# A nanobody against holo-[acyl-carrier-protein] synthase

Our target is holo-[acyl-carrier-protein] synthase from Bacilli: MIIGTGIDIVELSRIEKLMLKNERFEKKILTKTEYSKFLTLGNKRKVEYLAGRFSAKEAFVKAVGTGIGKSYSWHDIEILNDSSGKPYIKKKVNEQIHLSISHSQFYVVSQVIIERLSS

Our starting nanobody, numbered sequentially like the target: EVKLVESGGGLVQPGGSLRLSCAASGSIYGLFDMGWYRQTPGKQRDLVADISSDGIIDYGDSVKGRFTISRDNTKNTVYLQMNSLKPEDTAVYYCYGLTYELEEYWGQGTQVTVSS

A model of the two together, with the target as the first chain:
Amino acid sequence: MIIGTGIDIVELSRIEKLMLKNERFEKKILTKTEYSKFLTLGNKRKVEYLAGRFSAKEAFVKAVGTGIGKSYSWHDIEILNDSSGKPYIKKKVNEQIHLSISHSQFYVVSQVIIERLSS
Amino acid sequence: EVKLVESGGGLVQPGGSLRLSCAASGSIYGLFDMGWYRQTPGKQRDLVADISSDGIIDYGDSVKGRFTISRDNTKNTVYLQMNSLKPEDTAVYYCYGLTYELEEYWGQGTQVTVSS
Repeated sequence: MIIGTGIDIVELSRIEKLMLKNERFEKKILTKTEYSKFLTLGNKRKVEYLAGRFSAKEAFVKAVGTGIGKSYSWHDIEILNDSSGKPYIKKKVNEQIHLSISHSQFYVVSQVIIERLSS
Repeated sequence: EVKLVESGGGLVQPGGSLRLSCAASGSIYGLFDMGWYRQTPGKQRDLVADISSDGIIDYGDSVKGRFTISRDNTKNTVYLQMNSLKPEDTAVYYCYGLTYELEEYWGQGTQVTVSS
């Protein structure tokens, strides 16, 4: 049974401008594990990666039904990749969490679905 | 709507100190990032210092070691302690806030003048 959904869209240019304005912006969003991966990426992919992680975290808190800062900080939500490279949210709730991240030239979109598997 | 209210600006002699404060209202969850930028006539706003809700701090190169930023999340207030002030620190100082939705807000600015 689906008990929550969340979607978030973010402009890549907005993320890039904030990265240039603030040297530590990415560390404010990314966990240690995420930041280690971020450092291995080329500059264009760094912007896409950060935007993807940000939008995924926003989509998650929308699906839970609380805003970030009340029940979660950015560092409480961690997105990892499986062996095939598919992103997923490290479990923080008892329910099943489904994540999808897509991007174009200008935007990143993330969707989160939370479902309860049994009653 | 987020509103930022600065206080503590003024005139001070070289080598002196000032303490700025900025209180945020209109955000139920507080702000992700708070800080200070400064602007002299004809130039862009430059970062002075900012601090995230998790305590990650960034300073502009020209103020490192002289300025200290701090934050009280329970009061949604950011403070800037400015020591060893120089004439080149003369500027309008703007409080800056960034929401968790990445919306930017600016205060009205407070004048800091360092002159003998």

Every structure and binding effect here is a computed prediction, and nothing has been measured.

## CDR1 and CDR3 near target Ile68

We begin with G30I/Y100I. In the binder, Gly30 of CDR1 has no steady partner, while Tyr100 of CDR3 rests against target Ile68 and Trp74. The changed binder should bind more avidly, so it becomes our template, the design that later changes build on.

Ile100 now lies against target Glu58, and Ile30 grazes Ile68. Elsewhere, binder Phe32 reaches target Phe54, and binder Asp54 hydrogen-bonds to the backbone of Trp74. The loops may be settling more closely, though we cannot credit either change alone.

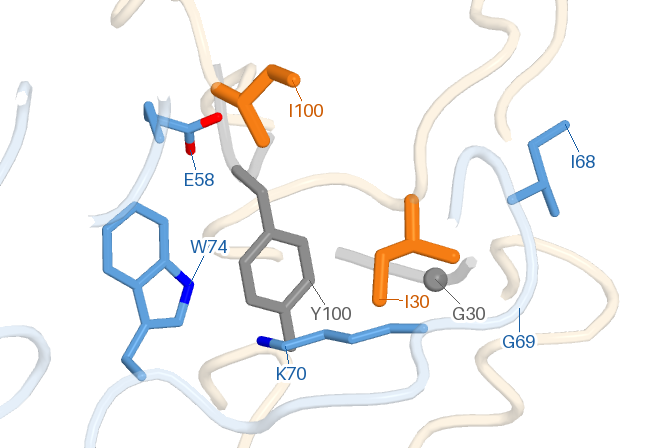
G30I/Y100I near target Glu58, Ile68 and Trp74, with old side chains gray, new ones orange and target residues blue. These views use one predicted model apiece and draw its polar contacts as dashes; some don't hold up in repeat predictions, and the text doesn't count them.

## CDR2 and target Lys28

Round two is S52D/I100L. Binder Ser52 sits against target Lys28, and Ile100 against Glu58. Predicted affinity worsens sharply, and we keep the template. The variant has no reliable placement, so there are no new contacts to read. Aspartate beside lysine sounds attractive, but it might crowd the binder's acidic Asp50 and Asp54.

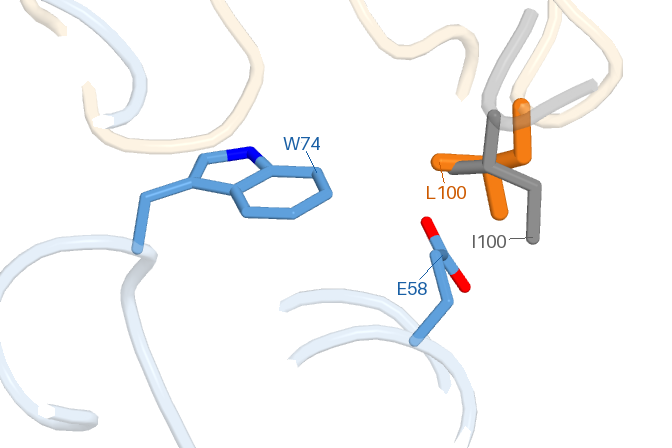
I100L beside target Glu58 and Trp74.

Next, S52K/L98F alters Ser52 again, along with binder Leu98, which touches target Leu18. The predicted grip is greatly loosened, and the binder's position becomes uncertain. Lysine could repel target Lys28, or phenylalanine could be too bulky beside Leu18.

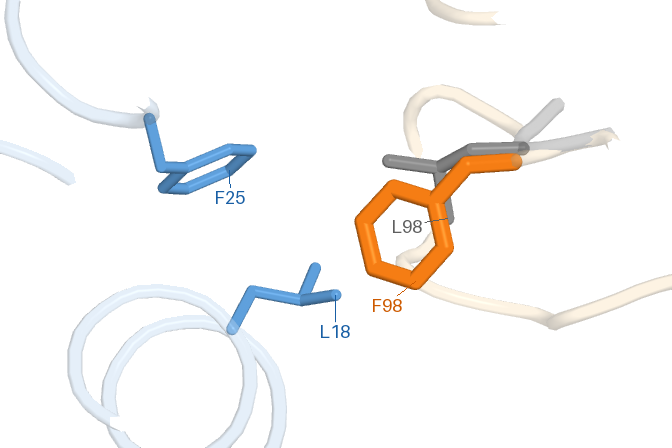
L98F near target Leu18 and Phe25, with the variant laid onto the template's pose.

Now take D50A/S52G. Binder Asp50 hydrogen-bonds to target Asn22 and forms a salt bridge with Lys28, the residue Ser52 also touches. This binder should bind far less avidly than the template. No dependable complex emerges. Alanine can make neither polar bond and glycine has no side chain, so CDR2 plausibly loses an anchor.

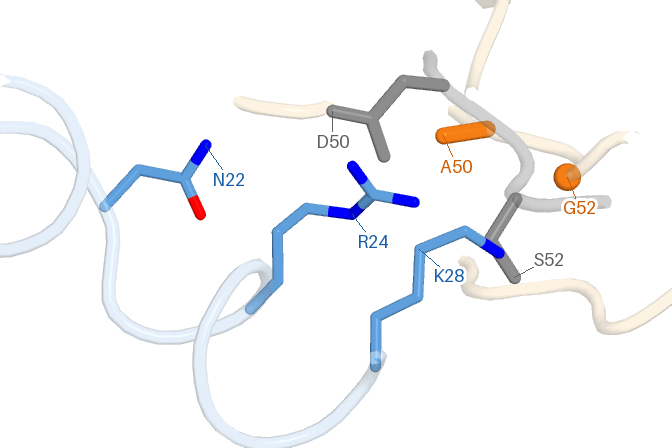
D50A/S52G near target Asn22, Arg24 and Lys28.

## The hydrophobic patch around target Phe54

Round five brings F32H/E103Q. Binder Phe32 nestles among target Phe25, Ile29, Phe54 and Trp74, while Glu103 only brushes Arg14. Predicted affinity falls steeply, and we get no trustworthy arrangement. I suspect that polar histidine suits those oily surroundings poorly, although the glutamine may contribute.

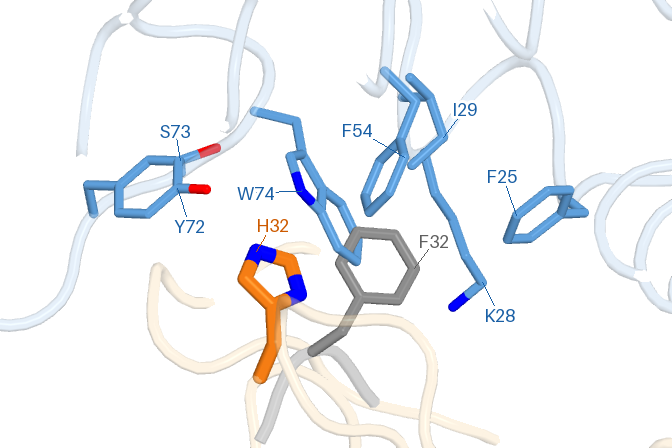
F32H among target Phe25, Ile29, Phe54 and Trp74.

With S27Y/L98D, we change binder Ser27, which has no lasting target contact, and Leu98, the partner of target Leu18. The modelled hold becomes much weaker, with no clear binding position. Aspartate would press a charge against a hydrocarbon side chain, which usually costs energy. The tyrosine's share is unknown.

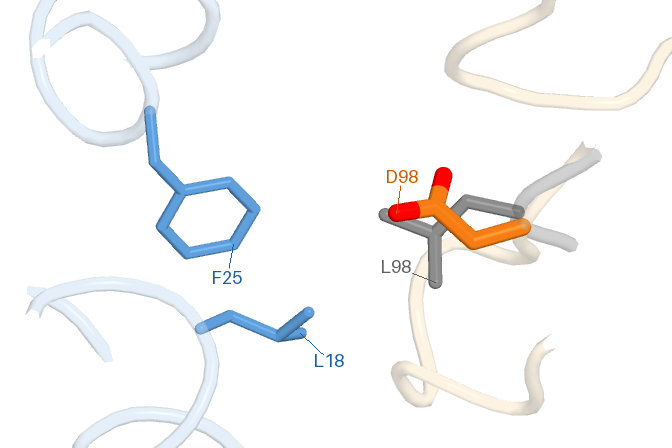
L98D near target Leu18 and Phe25, with the variant overlaid on the template's pose.

What about I30L/F32M? Binder Ile30 skims target Ile68, and Phe32 occupies the aromatic cluster. We expect this variant to bind far less avidly, and it cannot be placed with confidence. Both replacements are hydrophobic, so shape may matter here: flexible methionine lacks a flat ring, and leucine branches differently from isoleucine.

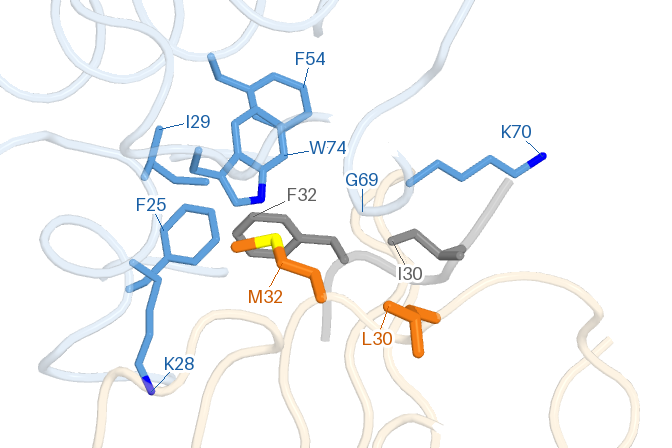
I30L/F32M near target Phe25, Ile29, Phe54 and Trp74.

Round eight, F32W/L98E, again replaces the binder's Phe32 in that cluster and its Leu98 against target Leu18. Computed affinity is much worse, and the complex is poorly defined. Tryptophan may overfill the space, while glutamate puts a charge on a greasy surface. Either could be enough.

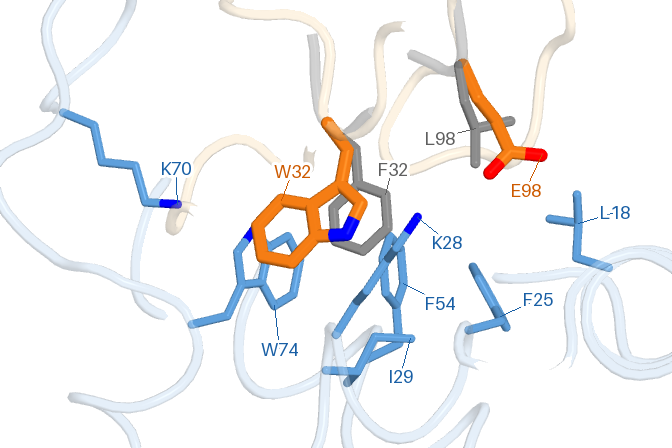
F32W/L98E near target Leu18, Phe25, Phe54 and Trp74, superimposed on the template's pose.

Then comes S27Y/L102F. Binder Ser27 has no regular partner, but Leu102 tucks between target Arg14, Ile15, Leu18 and Phe54. The predicted grip slackens greatly, leaving no convincing placement. A rigid ring may not fit where leucine does. However, both variants carrying S27Y fare badly, so we cannot dismiss the tyrosine. Our template is still the one from round one.

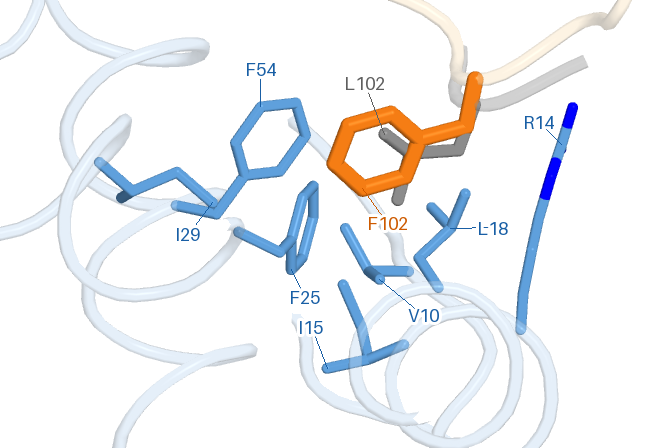
L102F among target Arg14, Ile15, Leu18 and Phe54.

## The charged residues: target Glu58, Arg14, Arg24 and Lys28

Round ten is I100H/E103R. Binder Ile100 leans on target Glu58, and Glu103 just reaches Arg14. This binder should bind more avidly than the template, and we carry both changes forward.

His100 hydrogen-bonds to Glu58 and also touches Ile68 and Trp74. A small polar ring seems well matched to a site where an acid adjoins hydrophobic residues. Arg103 lies along target Arg14 despite their like charges. Arginines can stack, which may offset the repulsion, but we cannot separate its effect from the histidine's.

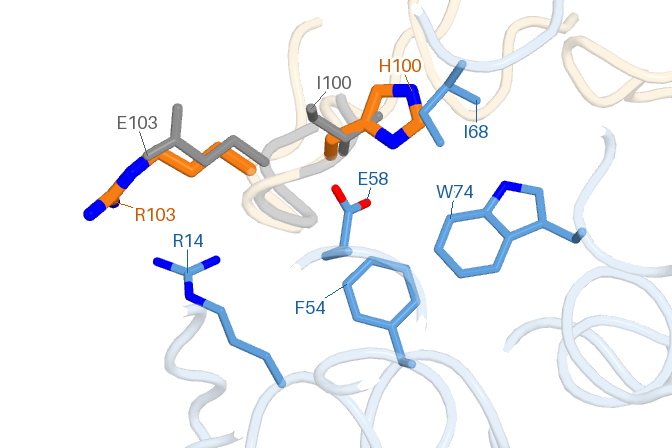
I100H/E103R beside target Arg14, Glu58, Ile68 and Trp74.

Next is D58N/L98G. Binder Asp58 makes a salt bridge with target Arg24, and Leu98 covers Leu18. Predicted affinity drops heavily, and the binder finds no well-defined seat. We have removed both a charge pair and a hydrophobic contact, and either loss could be responsible.

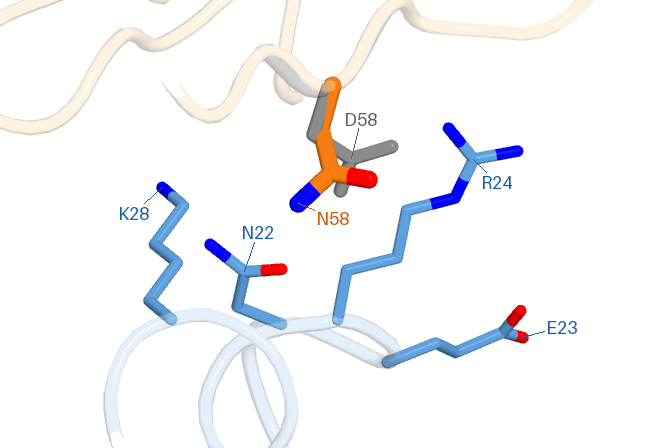
D58N near target Arg24 and Lys28, with the variant laid onto the template's pose.

Now consider I28L/D33L. Binder Ile28 makes no steady contact, while Asp33 rests against target Lys28 and forms a salt bridge with it. The predicted grip is tightened, and this becomes the template.

Leu28 still has no partner. Leu33 gives up the salt bridge but stays against Lys28, binder Phe32 now touches that lysine too, and binder Asp54 gains a hydrogen bond to target His75. Remember that lysine has a long hydrocarbon stem. Leucine may cover that stem while binder Asp50 satisfies the charged tip, though the change at 28 could also help indirectly.

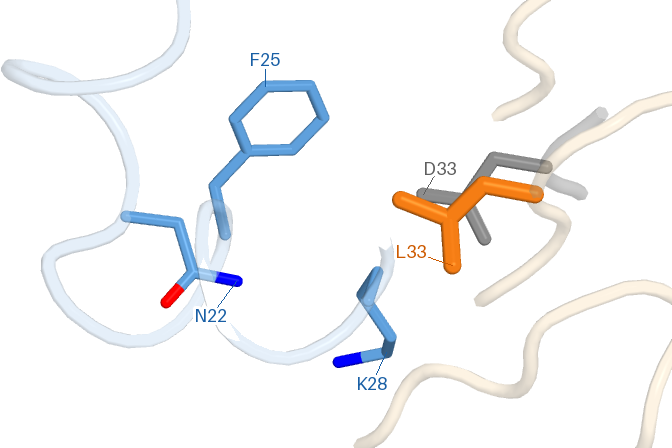
D33L beside target Asn22, Phe25 and Lys28.

## Around target Trp74 and Lys28

I30G/H100Y restores two starting residues. Binder Ile30 currently has no stable contact, while His100 bonds to target Glu58 and touches Ile68 and Trp74. The result should bind far less avidly than the template.

Tyr100 meets Ile68, Gly69 and Trp74 but misses Glu58, and Gly30 has no steady contact. Binder Phe32 leaves target Phe54, Asp54 loses its bond to the Trp74 backbone, and Asp61 loses its salt bridge with Arg24. The larger ring may displace the binder, and glycine may make CDR1 floppier.

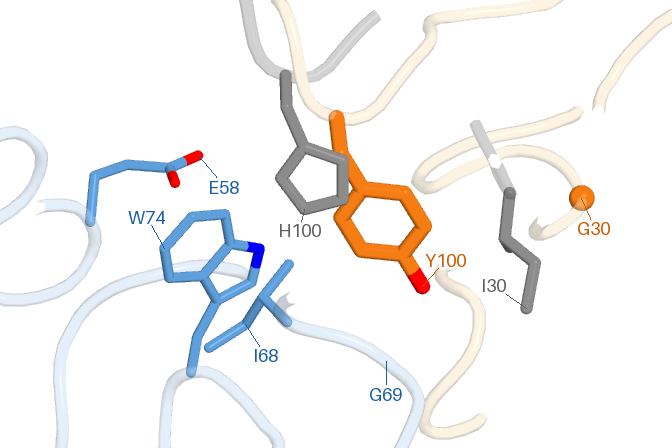
I30G/H100Y near target Glu58, Ile68, Gly69 and Trp74.

Round fourteen, H100Y/R103E, replaces the binder's histidine at target Glu58 and its arginine against Arg14. Predicted affinity worsens, so the template stands.

Tyr100 now hydrogen-bonds to the backbone of target Tyr72 and touches Trp74, while Glu103 disengages despite its opposite charge to Arg14. Again the Glu58 bond, the Phe32 contact with Phe54 and the Asp54 backbone bond disappear, which points toward the shared tyrosine. The milder drop hints that keeping Ile30 helps, but position 103 differs as well.

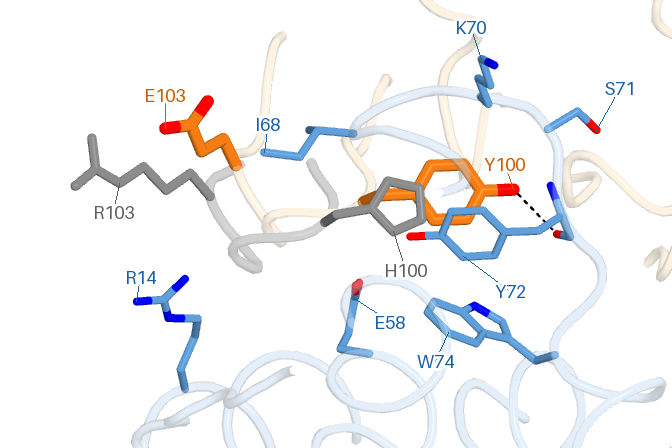
H100Y/R103E near target Arg14, Glu58, Tyr72 and Trp74.

We turn to S52D/D54T. Binder Ser52 touches target Lys28, and Asp54 sits against Ser73, hydrogen-bonding to His75 and the Trp74 backbone. The modelled grip is loosened, and we keep neither change.

Asp52 grazes Trp74 instead of pairing with Lys28. Thr54 touches Gly69 and Ser73 without those hydrogen bonds, and binder Asp50 lets go of target Asn22. CDR2 appears to slip out of register.

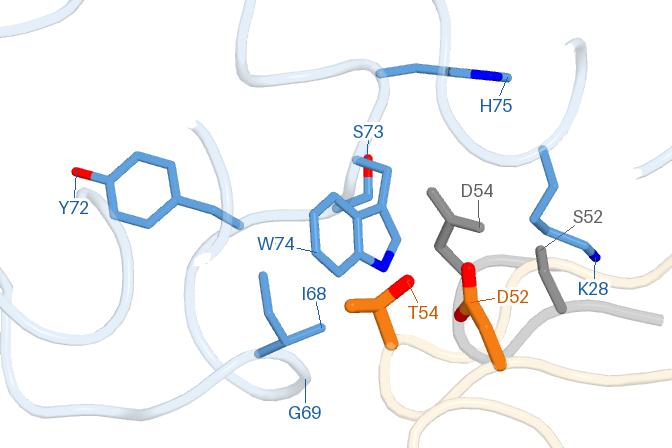
S52D/D54T near target Lys28, Ser73, Trp74 and His75.

Now L33G/Y59S. Binder Leu33 lies against target Lys28, and the backbone of Tyr59 hydrogen-bonds to Arg24. This binder should bind far less avidly than the template.

Gly33 loses the lysine, and Ser59 only brushes Arg24. The binder's Asp61 salt bridge with Arg24 and its Asp54 bond to the Trp74 backbone also go. Position 33 may need a side chain to cover Lys28, and Tyr59 may help hold its own backbone in place.

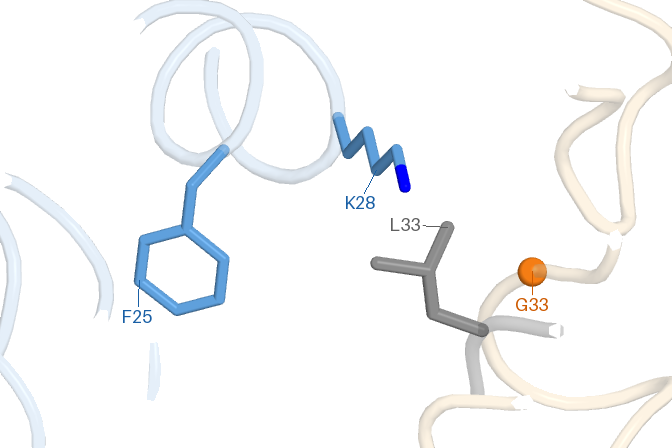
L33G near target Phe25 and Lys28.

## What this target wants

The best design is the template from round twelve, carrying I28L/G30I/D33L/Y100H/E103R relative to the start. It is predicted to bind far better than the starting nanobody, with moderate confidence in the modelled interface.

Its sequence is: EVKLVESGGGLVQPGGSLRLSCAASGSLYILFLMGWYRQTPGKQRDLVADISSDGIIDYGDSVKGRFTISRDNTKNTVYLQMNSLKPEDTAVYYCYGLTHELREYWGQGTQVTVSS

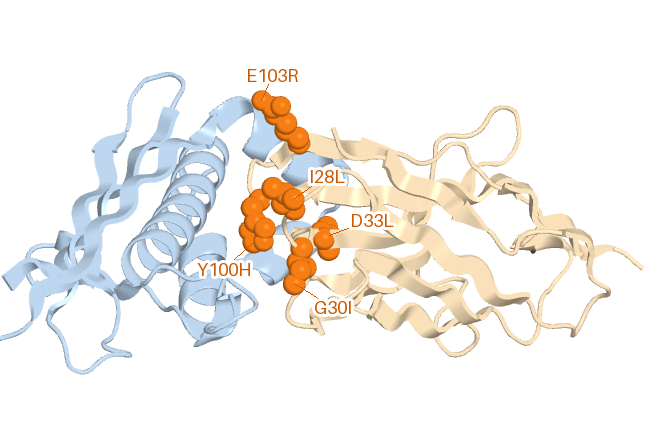
The final complex, with the target pale blue, the binder pale orange and side chains that differ from the start as orange spheres.

So what do the predictions favor? Since every round pairs two changes, take these as inferences. First, they favor a closely fitted hydrophobic center: binder Phe32 against target Ile29, Phe54 and Trp74, Leu98 against Leu18 and Phe25, and Leu102 between Arg14, Ile15, Leu18 and Phe54. Every variant that altered one of these fared far worse, so avoid adding charge or changing size there.

Second, they favor histidine at binder position 100, small enough to sit by target Trp74 and able to bond to Glu58, over tyrosine or an aliphatic side chain. Arg103, Ile30 and Leu28 accompany the gains, with their individual roles unresolved.

Finally, they favor surrounding target Lys28 with binder Leu33, a small, uncharged Ser52 and acidic Asp50 and Asp58. Binder Asp54 holds target Trp74 and His75, while Tyr59 and Asp61 hold Arg24. Avoid stripping these side chains away, and avoid choosing a residue on charge alone: on this target, modelled fit seems to count as much as an available salt bridge.